Designing an Antibody Fv Against a Coil-Containing Protein

The target is a coil containing protein from Lactobacillaceae, possibly just one domain of it.

Target sequence: MSNRSEIIEEYQQKNRELDDLKRDEAHHVEACTDTITIEPKYGQQMAALSEQCSELSAILEAMDASED

Starting antibody, heavy-chain and light-chain variable domains: VH: QVQLVQSGAEVKKPGSSVKVSCKASGGTFSTKIISWVRQAPGQGLEWMGSIRPILGKTNYAQKFQGRVTITADESTSTAYMELSSLRSEDTAVYYCARKSYDKLDHWGQGTLVTVSS VL: DIQMTQSPSSVSASVGDRVTITCRASQGVSSSLNWYQQKPGKAPKLLIYAASNLQSGVPSRFSGSGSGTDFTLTISSLQPEDFATYYCQQSLSGYTFGQGTKVEIK

Every structure here, and every verdict on binding, is computed rather than measured; residues are numbered sequentially along each chain.

1. Is the interaction with the target likely to be reinforced by four mutations together: heavy-chain Tyr101 to Arg, and light-chain Gly28 to Pro, Val29 to Leu and Ser30 to Trp? In the starting design, our first template, Tyr101 in CDR-H3 hydrogen-bonds to target Glu9 and packs against Glu9 and Glu10. The three light-chain residues sit in CDR-L1 near target Gln45, which Ser30 holds through a backbone hydrogen bond. No, the prediction is weaker binding, and the template stays. The model no longer places these residues reliably. Perhaps Trp is simply too large where Ser sat, but the four changes cannot be separated.

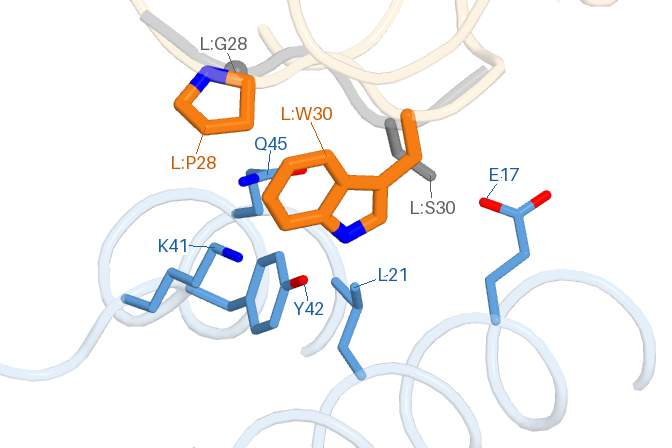
Light-chain Ser30 to Trp and Gly28 to Pro, laid onto the earlier pose near target Glu17, Leu21, Lys41, Tyr42 and Gln45, with old side chains gray, new ones orange and target residues blue. Only one of the repeated predictions is pictured each time, with dashes for its possible hydrogen bonds; the description keeps to bonds found in a majority of the models.

2. Would you be able to tell me whether heavy-chain Thr31 to Ser with light-chain Leu92 to Phe damages the interface? Thr31, in CDR-H1, hydrogen-bonds to target Asn3 and packs on Ile59. Leu92, in CDR-L3, packs on Gln45, Ala48 and Leu49, and its backbone hydrogen-bonds to Gln52. Yes, predicted binding suffers badly, so the template is kept. Neither new residue gets a dependable position. Phe is bulkier than Leu and may not fit the same space, though Ser31 could share the blame.

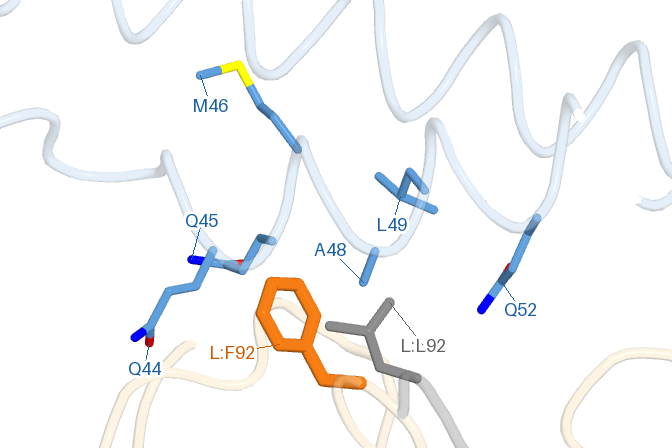
Light-chain Leu92 to Phe, laid onto the earlier pose beside target Gln44, Gln45, Met46, Ala48, Leu49 and Gln52.

3. Does the design with heavy-chain Tyr101 to Ser and light-chain Ser91 to Ala outperform the template? Tyr101 has the contacts with Glu9 and Glu10 we met above; Ser91, in CDR-L3, only grazes target Gln52. No, the two are predicted to bind about equally well, and the template stays. Ser101 keeps just a slight contact with Glu10, and Ala91 has no lasting one. The inference is that Tyr101's contacts, although visible in the model, contribute little.

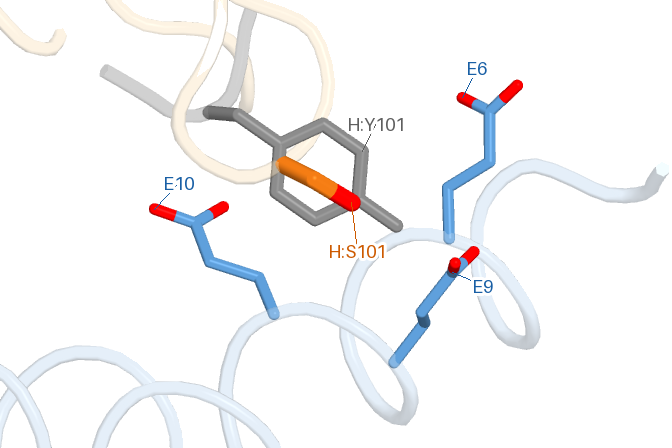
Heavy-chain Tyr101 to Ser, with target Glu6, Glu9 and Glu10.

4. Describe how the design with heavy-chain Thr28 to Ile and light-chain Ser32 to His binds the target compared with the template. Thr28, in CDR-H1, packs on target Asn3, while Ser32, in CDR-L1, makes only a minor contact with Lys14. It is predicted to bind more tightly, and it becomes the new template. Ile28 still packs on Asn3. His32 now hydrogen-bonds to Glu17 and packs against it, whereas the backbone bond from light-chain Ser30 to Gln45 disappears. A larger polar side chain that can engage an acidic residue is a plausible reason, though Ile28 may help too.

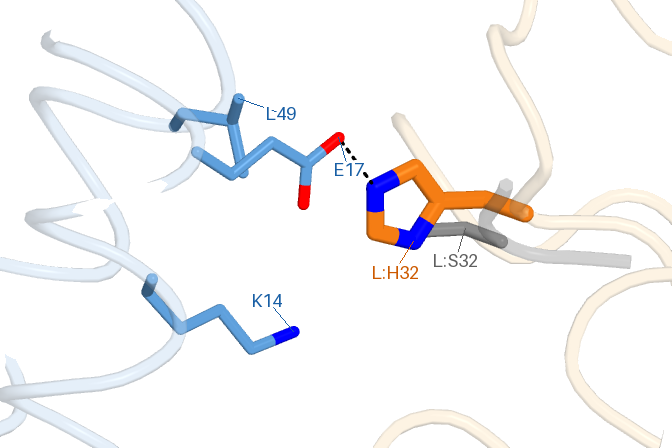
Light-chain Ser32 to His, with target Lys14, Glu17 and Leu49.

5. Is binding likely to be reinforced by heavy-chain Lys32 to Pro and Tyr101 to Ser, with light-chain Ser91 to Asp? Lys32, in CDR-H1, forms a salt bridge with target Glu6. Tyr101 now packs on Glu10 alone, and Ser91 still skims Gln52. Yes, the prediction improves, and this design is carried forward. Yet Pro32 has no steady contact with the target, Ser101 touches Glu10 only lightly, and Asp91 stays at the edge of Gln52. The contacts do not explain the gain; they suggest only that the Lys32 salt bridge is dispensable here.

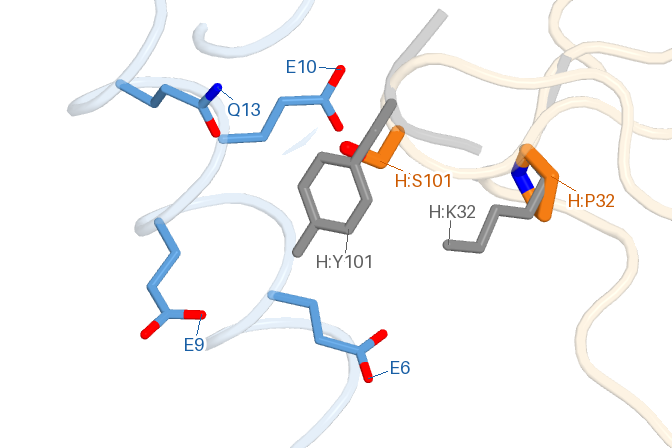
Heavy-chain Tyr101 to Ser and Lys32 to Pro, with target Glu6, Glu9, Glu10 and Gln13.

6. Do light-chain His32 to Leu and Leu92 to Thr damage the interface? His32 holds Glu17 by a hydrogen bond and by packing; Leu92 covers Gln45, Ala48 and Leu49, with its backbone bonded to Gln52. Yes, predicted binding falls sharply, and the template stands. The modelled pose becomes unreliable at both positions. Leu cannot hydrogen-bond to Glu17 through its side chain, and Thr offers less greasy surface than Leu, so either change could hurt.

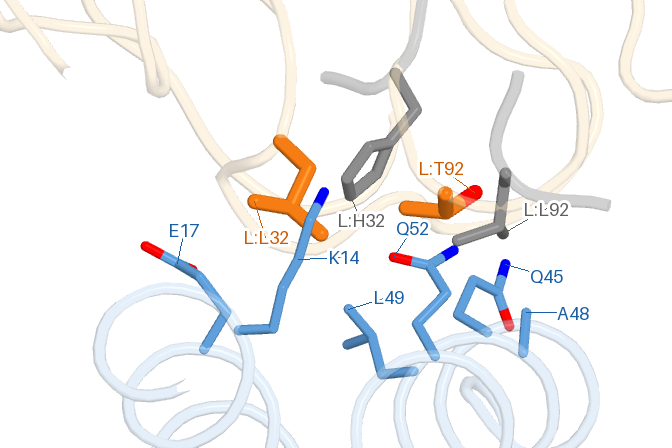
Light-chain Leu92 to Thr and His32 to Leu, with target Lys14, Glu17, Gln45, Ala48, Leu49 and Gln52.

7. Does a design with heavy-chain Ile28 to Val and Arg52 to Thr, plus light-chain Asp91 to Met and Leu92 to Met, outperform the template? Ile28 packs on Asn3. Arg52, in CDR-H2, forms a salt bridge with target Glu55 and packs on it and Ile59. Asp91 brushes Gln52, and Leu92 keeps its usual contacts. No, it is predicted to do far worse, and the template remains. None of the four is confidently placed. Thr52 lacks the positive charge that faced Glu55, a likely contributor among several.

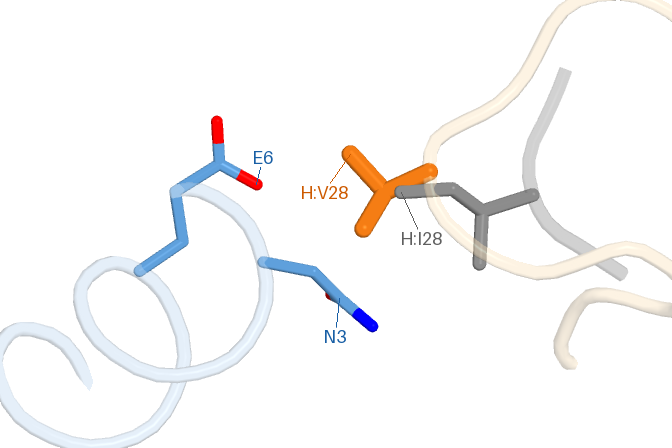
Heavy-chain Ile28 to Val, laid onto the earlier pose near target Asn3 and Glu6.

8. How does the design with heavy-chain Leu55 to Asn and Lys99 to Ser, and light-chain Asp91 to Gly and Leu92 to Ala, bind compared with the template? Leu55, in CDR-H2, packs on target Glu55, Ala58 and Ile59. Lys99, in CDR-H3, lightly meets Glu10, as Asp91 does Gln52; Leu92 packs as before. It is predicted to bind much more weakly, so the template is retained. The model loses a trustworthy pose. Asn55 and Ala92 both reduce nonpolar surface, which probably matters, but the mutations were made together.

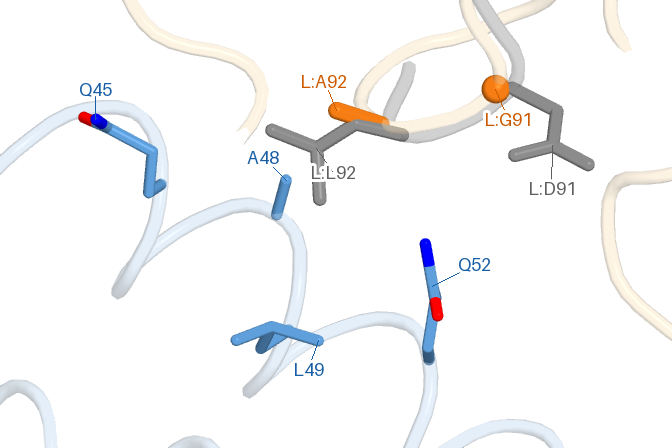
Light-chain Leu92 to Ala and Asp91 to Gly, laid onto the earlier pose near target Gln45, Ala48, Leu49 and Gln52.

9. Is the interaction likely to be reinforced by three heavy-chain mutations, Ile28 to Phe, Ile33 to Val and Leu55 to Phe? Ile28 packs on Asn3, Ile33 in CDR-H1 only just reaches Glu55, and Leu55 lies against Glu55, Ala58 and Ile59. No, it is likely to be severely undermined, and the template holds its place. No dependable contacts can be read for the new residues. Phe is nonpolar like Leu and Ile, so bulk rather than polarity is the likelier difficulty.

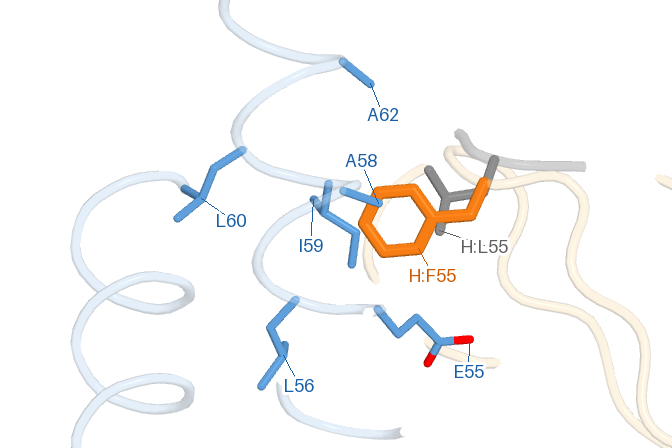
Heavy-chain Leu55 to Phe, laid onto the earlier pose near target Glu55, Leu56, Ala58, Ile59, Leu60 and Ala62.

10. Can you tell whether heavy-chain Arg52 to Gln with light-chain Ser30 to Ala damages the interface? Arg52 has its salt bridge to Glu55 and packs on Glu55 and Ile59; Ser30 makes only slight contacts with Glu17, Leu21 and Gln45. Yes, predicted binding suffers heavily, and the template is unchanged. The pose cannot be trusted at either site. Gln is polar but uncharged, so it cannot replace the salt bridge, the more substantial of the two sets of contacts.

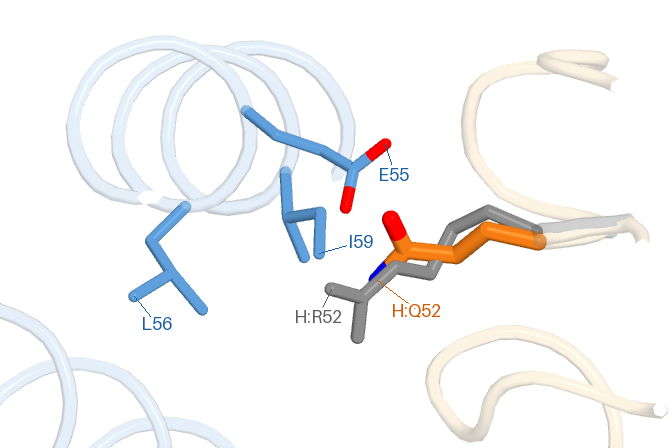
Heavy-chain Arg52 to Gln, laid onto the earlier pose near target Glu55, Leu56 and Ile59.

11. Does the design with heavy-chain Ile28 to Asn and Ile33 to Val, and light-chain Ser30 to Arg, outperform the template? Ile28 packs on Asn3, Ile33 is marginal at Glu55, and Ser30 lies loosely by Glu17, Leu21 and Gln45. No, it is predicted to be far inferior, and the template stays. Arg30 does gain a salt bridge with Glu17 and packs on Leu21, while Asn28 keeps only a faint contact with Asn3 and Val33 none that lasts. A new salt bridge evidently does not guarantee a better prediction; weaker packing at position 28 may be part of the cost.

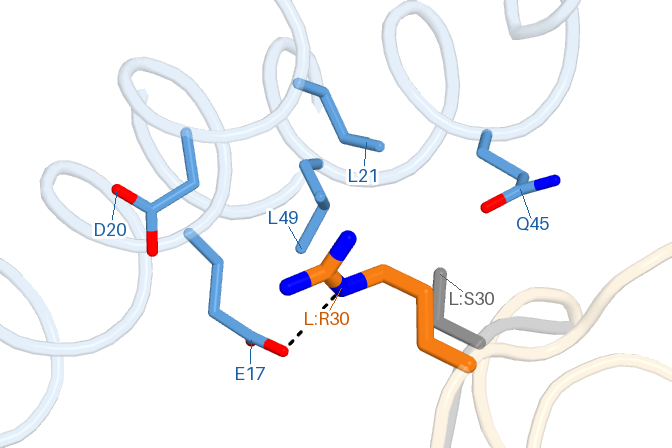
Light-chain Ser30 to Arg, with target Glu17, Asp20, Leu21, Gln45 and Leu49.

12. Describe the binding of a design with heavy-chain Ile28 to Asn, Lys57 to Arg and Lys99 to Ser, and light-chain His32 to Tyr, relative to the template. Ile28 packs on Asn3, Lys57 in CDR-H2 forms salt bridges with Glu51 and Glu55, Lys99 is peripheral at Glu10, and His32 engages Glu17. It is predicted to bind far more weakly, and the template survives. Nothing is placed with confidence. Arg57 preserves the positive charge, so lost charge there is not the explanation; the contacts cannot say which mutation is responsible.

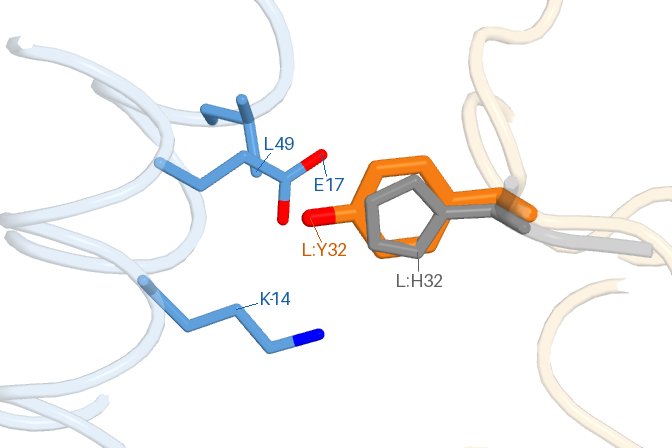
Light-chain His32 to Tyr, laid onto the earlier pose near target Lys14, Glu17 and Leu49.

13. Is binding likely to be reinforced by heavy-chain Ile34 to Trp with light-chain Ser30 to Asn, Ser93 to Phe and Tyr95 to Pro? Ile34 and Tyr95 have no steady target contact. Ser30 sits loosely by Glu17, Leu21 and Gln45, and Ser93, in CDR-L3, just meets Ala48. Yes, it is likely reinforced, and this design becomes the template. Asn30 hydrogen-bonds to Glu17, Phe93 packs on Gln44, Gln45 and Ala48, and the backbone of light-chain Gly28 gains a hydrogen bond to Gln45. Trp34 and Pro95 still make no steady contact. Phe93's added aromatic surface is a reasonable partial explanation.

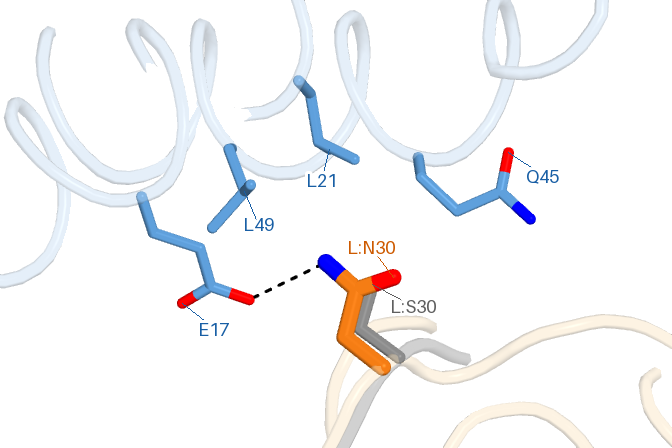
Light-chain Ser30 to Asn, with target Glu17, Leu21, Gln45 and Leu49.

14. Do heavy-chain Ile28 to Thr and light-chain His32 to Gln damage the interface? Ile28 packs on Asn3, and His32 both hydrogen-bonds to Glu17 and packs on it. Yes, predicted binding drops greatly, and the template is kept. Thr28 still packs on Asn3, but Gln32 hydrogen-bonds to Lys14 instead of Glu17, the pose shifts, and light-chain Asn30 loses its bond to Glu17. Losing hold of this acidic residue is the likeliest reason.

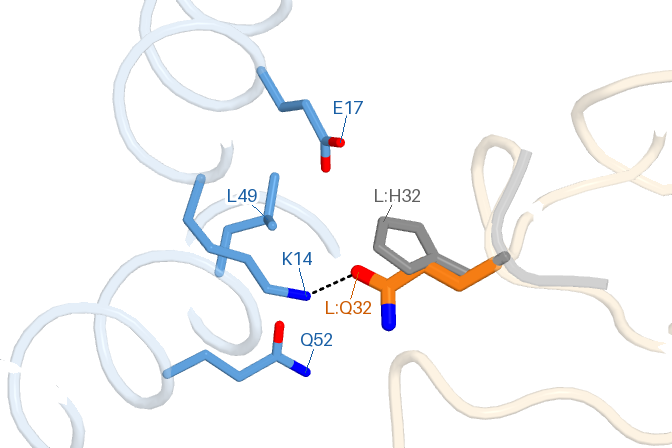
Light-chain His32 to Gln, with target Lys14, Glu17, Leu49 and Gln52.

15. Does the design with heavy-chain Leu55 to Ile and Asp102 to Thr, and light-chain Leu92 to Val and Phe93 to Tyr, outperform the template? Leu55 and Leu92 pack as before, and Phe93 covers Gln44, Gln45 and Ala48. Asp102, in CDR-H3, forms a salt bridge with Lys14 despite lying near the like-charged Glu10. No, it is predicted to fare far worse, and the template stays. The pose is no longer reliable. Thr102 cannot keep the salt bridge, though three other altered contacts may matter as well.

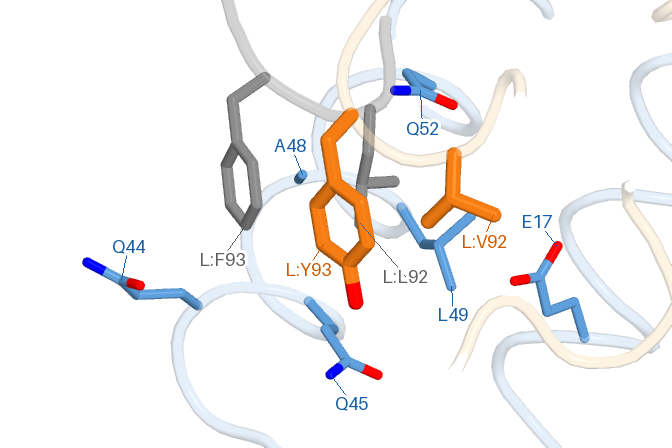
Light-chain Leu92 to Val and Phe93 to Tyr, with target Glu17, Gln44, Gln45, Ala48, Leu49 and Gln52.

16. How does the design with heavy-chain Ile28 to Gly and Ser101 to Ala bind compared with the template? Ile28 packs on Asn3; Ser101 has only a slight contact with Glu10. It is predicted to bind more weakly, and the template is not replaced. Gly28 has no steady contact, Ala101 is as marginal as Ser101 was, and heavy-chain Ser30 gains a hydrogen bond to Asn3 while Thr31 loses its own. Arg52 also stops packing on Glu55. Gly has no side chain to pack with, which probably contributes.

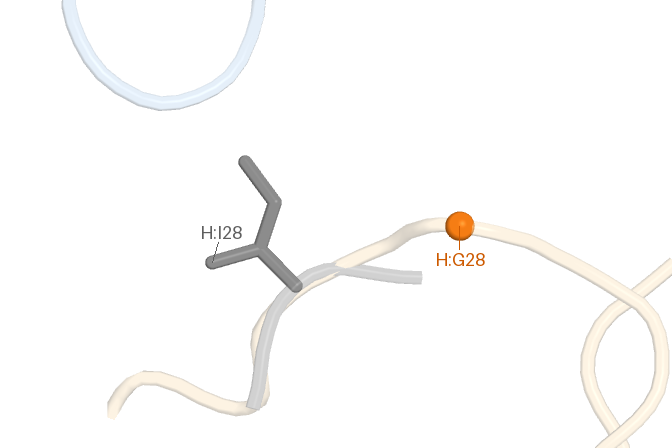
Heavy-chain Ile28 to Gly, with the old binder laid onto the new pose and no target residue close enough to be drawn.

The best design is therefore the one from question 13, predicted to bind far better than the starting antibody, with moderate confidence in its modelled interface.

Final antibody, heavy-chain and light-chain variable domains: VH: QVQLVQSGAEVKKPGSSVKVSCKASGGIFSTPIWSWVRQAPGQGLEWMGSIRPILGKTNYAQKFQGRVTITADESTSTAYMELSSLRSEDTAVYYCARKSSDKLDHWGQGTLVTVSS VL: DIQMTQSPSSVSASVGDRVTITCRASQGVNSHLNWYQQKPGKAPKLLIYAASNLQSGVPSRFSGSGSGTDFTLTISSLQPEDFATYYCQQDLFGPTFGQGTKVEIK

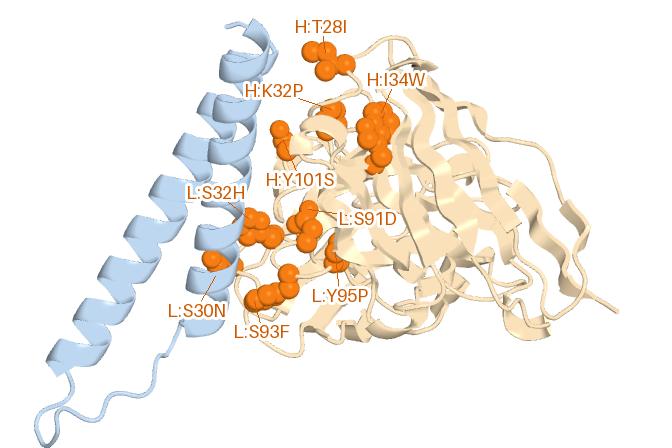
The whole final complex, target pale blue and binder pale orange, with the side chains that differ from the start shown as orange spheres.

So what does this target want from a binder? The predictions favor matching its charges and covering its nonpolar patches. On the heavy chain, Arg52 and Lys57 answer the acidic Glu51 and Glu55, and Asp102 answers Lys14. Ile54 and Leu55 cover Ala58, Ile59 and Ala62. Both the polar and the bulkier aromatic replacements at position 55 appear in designs that fare far worse. Near Asn3, Thr31 and a mid-sized nonpolar residue such as Ile28 look best, though position 28 is never tested alone.

On the light chain, Leu92 deserves the most caution: Phe, Thr, Met, Ala and Val all appear in much poorer designs, always with companions. Phe93 adds useful cover beside it. Glu17 favors polar partners, His32 and Asn30, yet Arg30 shows that charge alone is not enough. Heavy-chain position 101 seems tolerant, since Ser there costs little.

Avoid removing the charge at Arg52, trimming or enlarging Leu92, and crowding light-chain position 30 with Trp. Because every design combines mutations, treat these as leanings, not laws.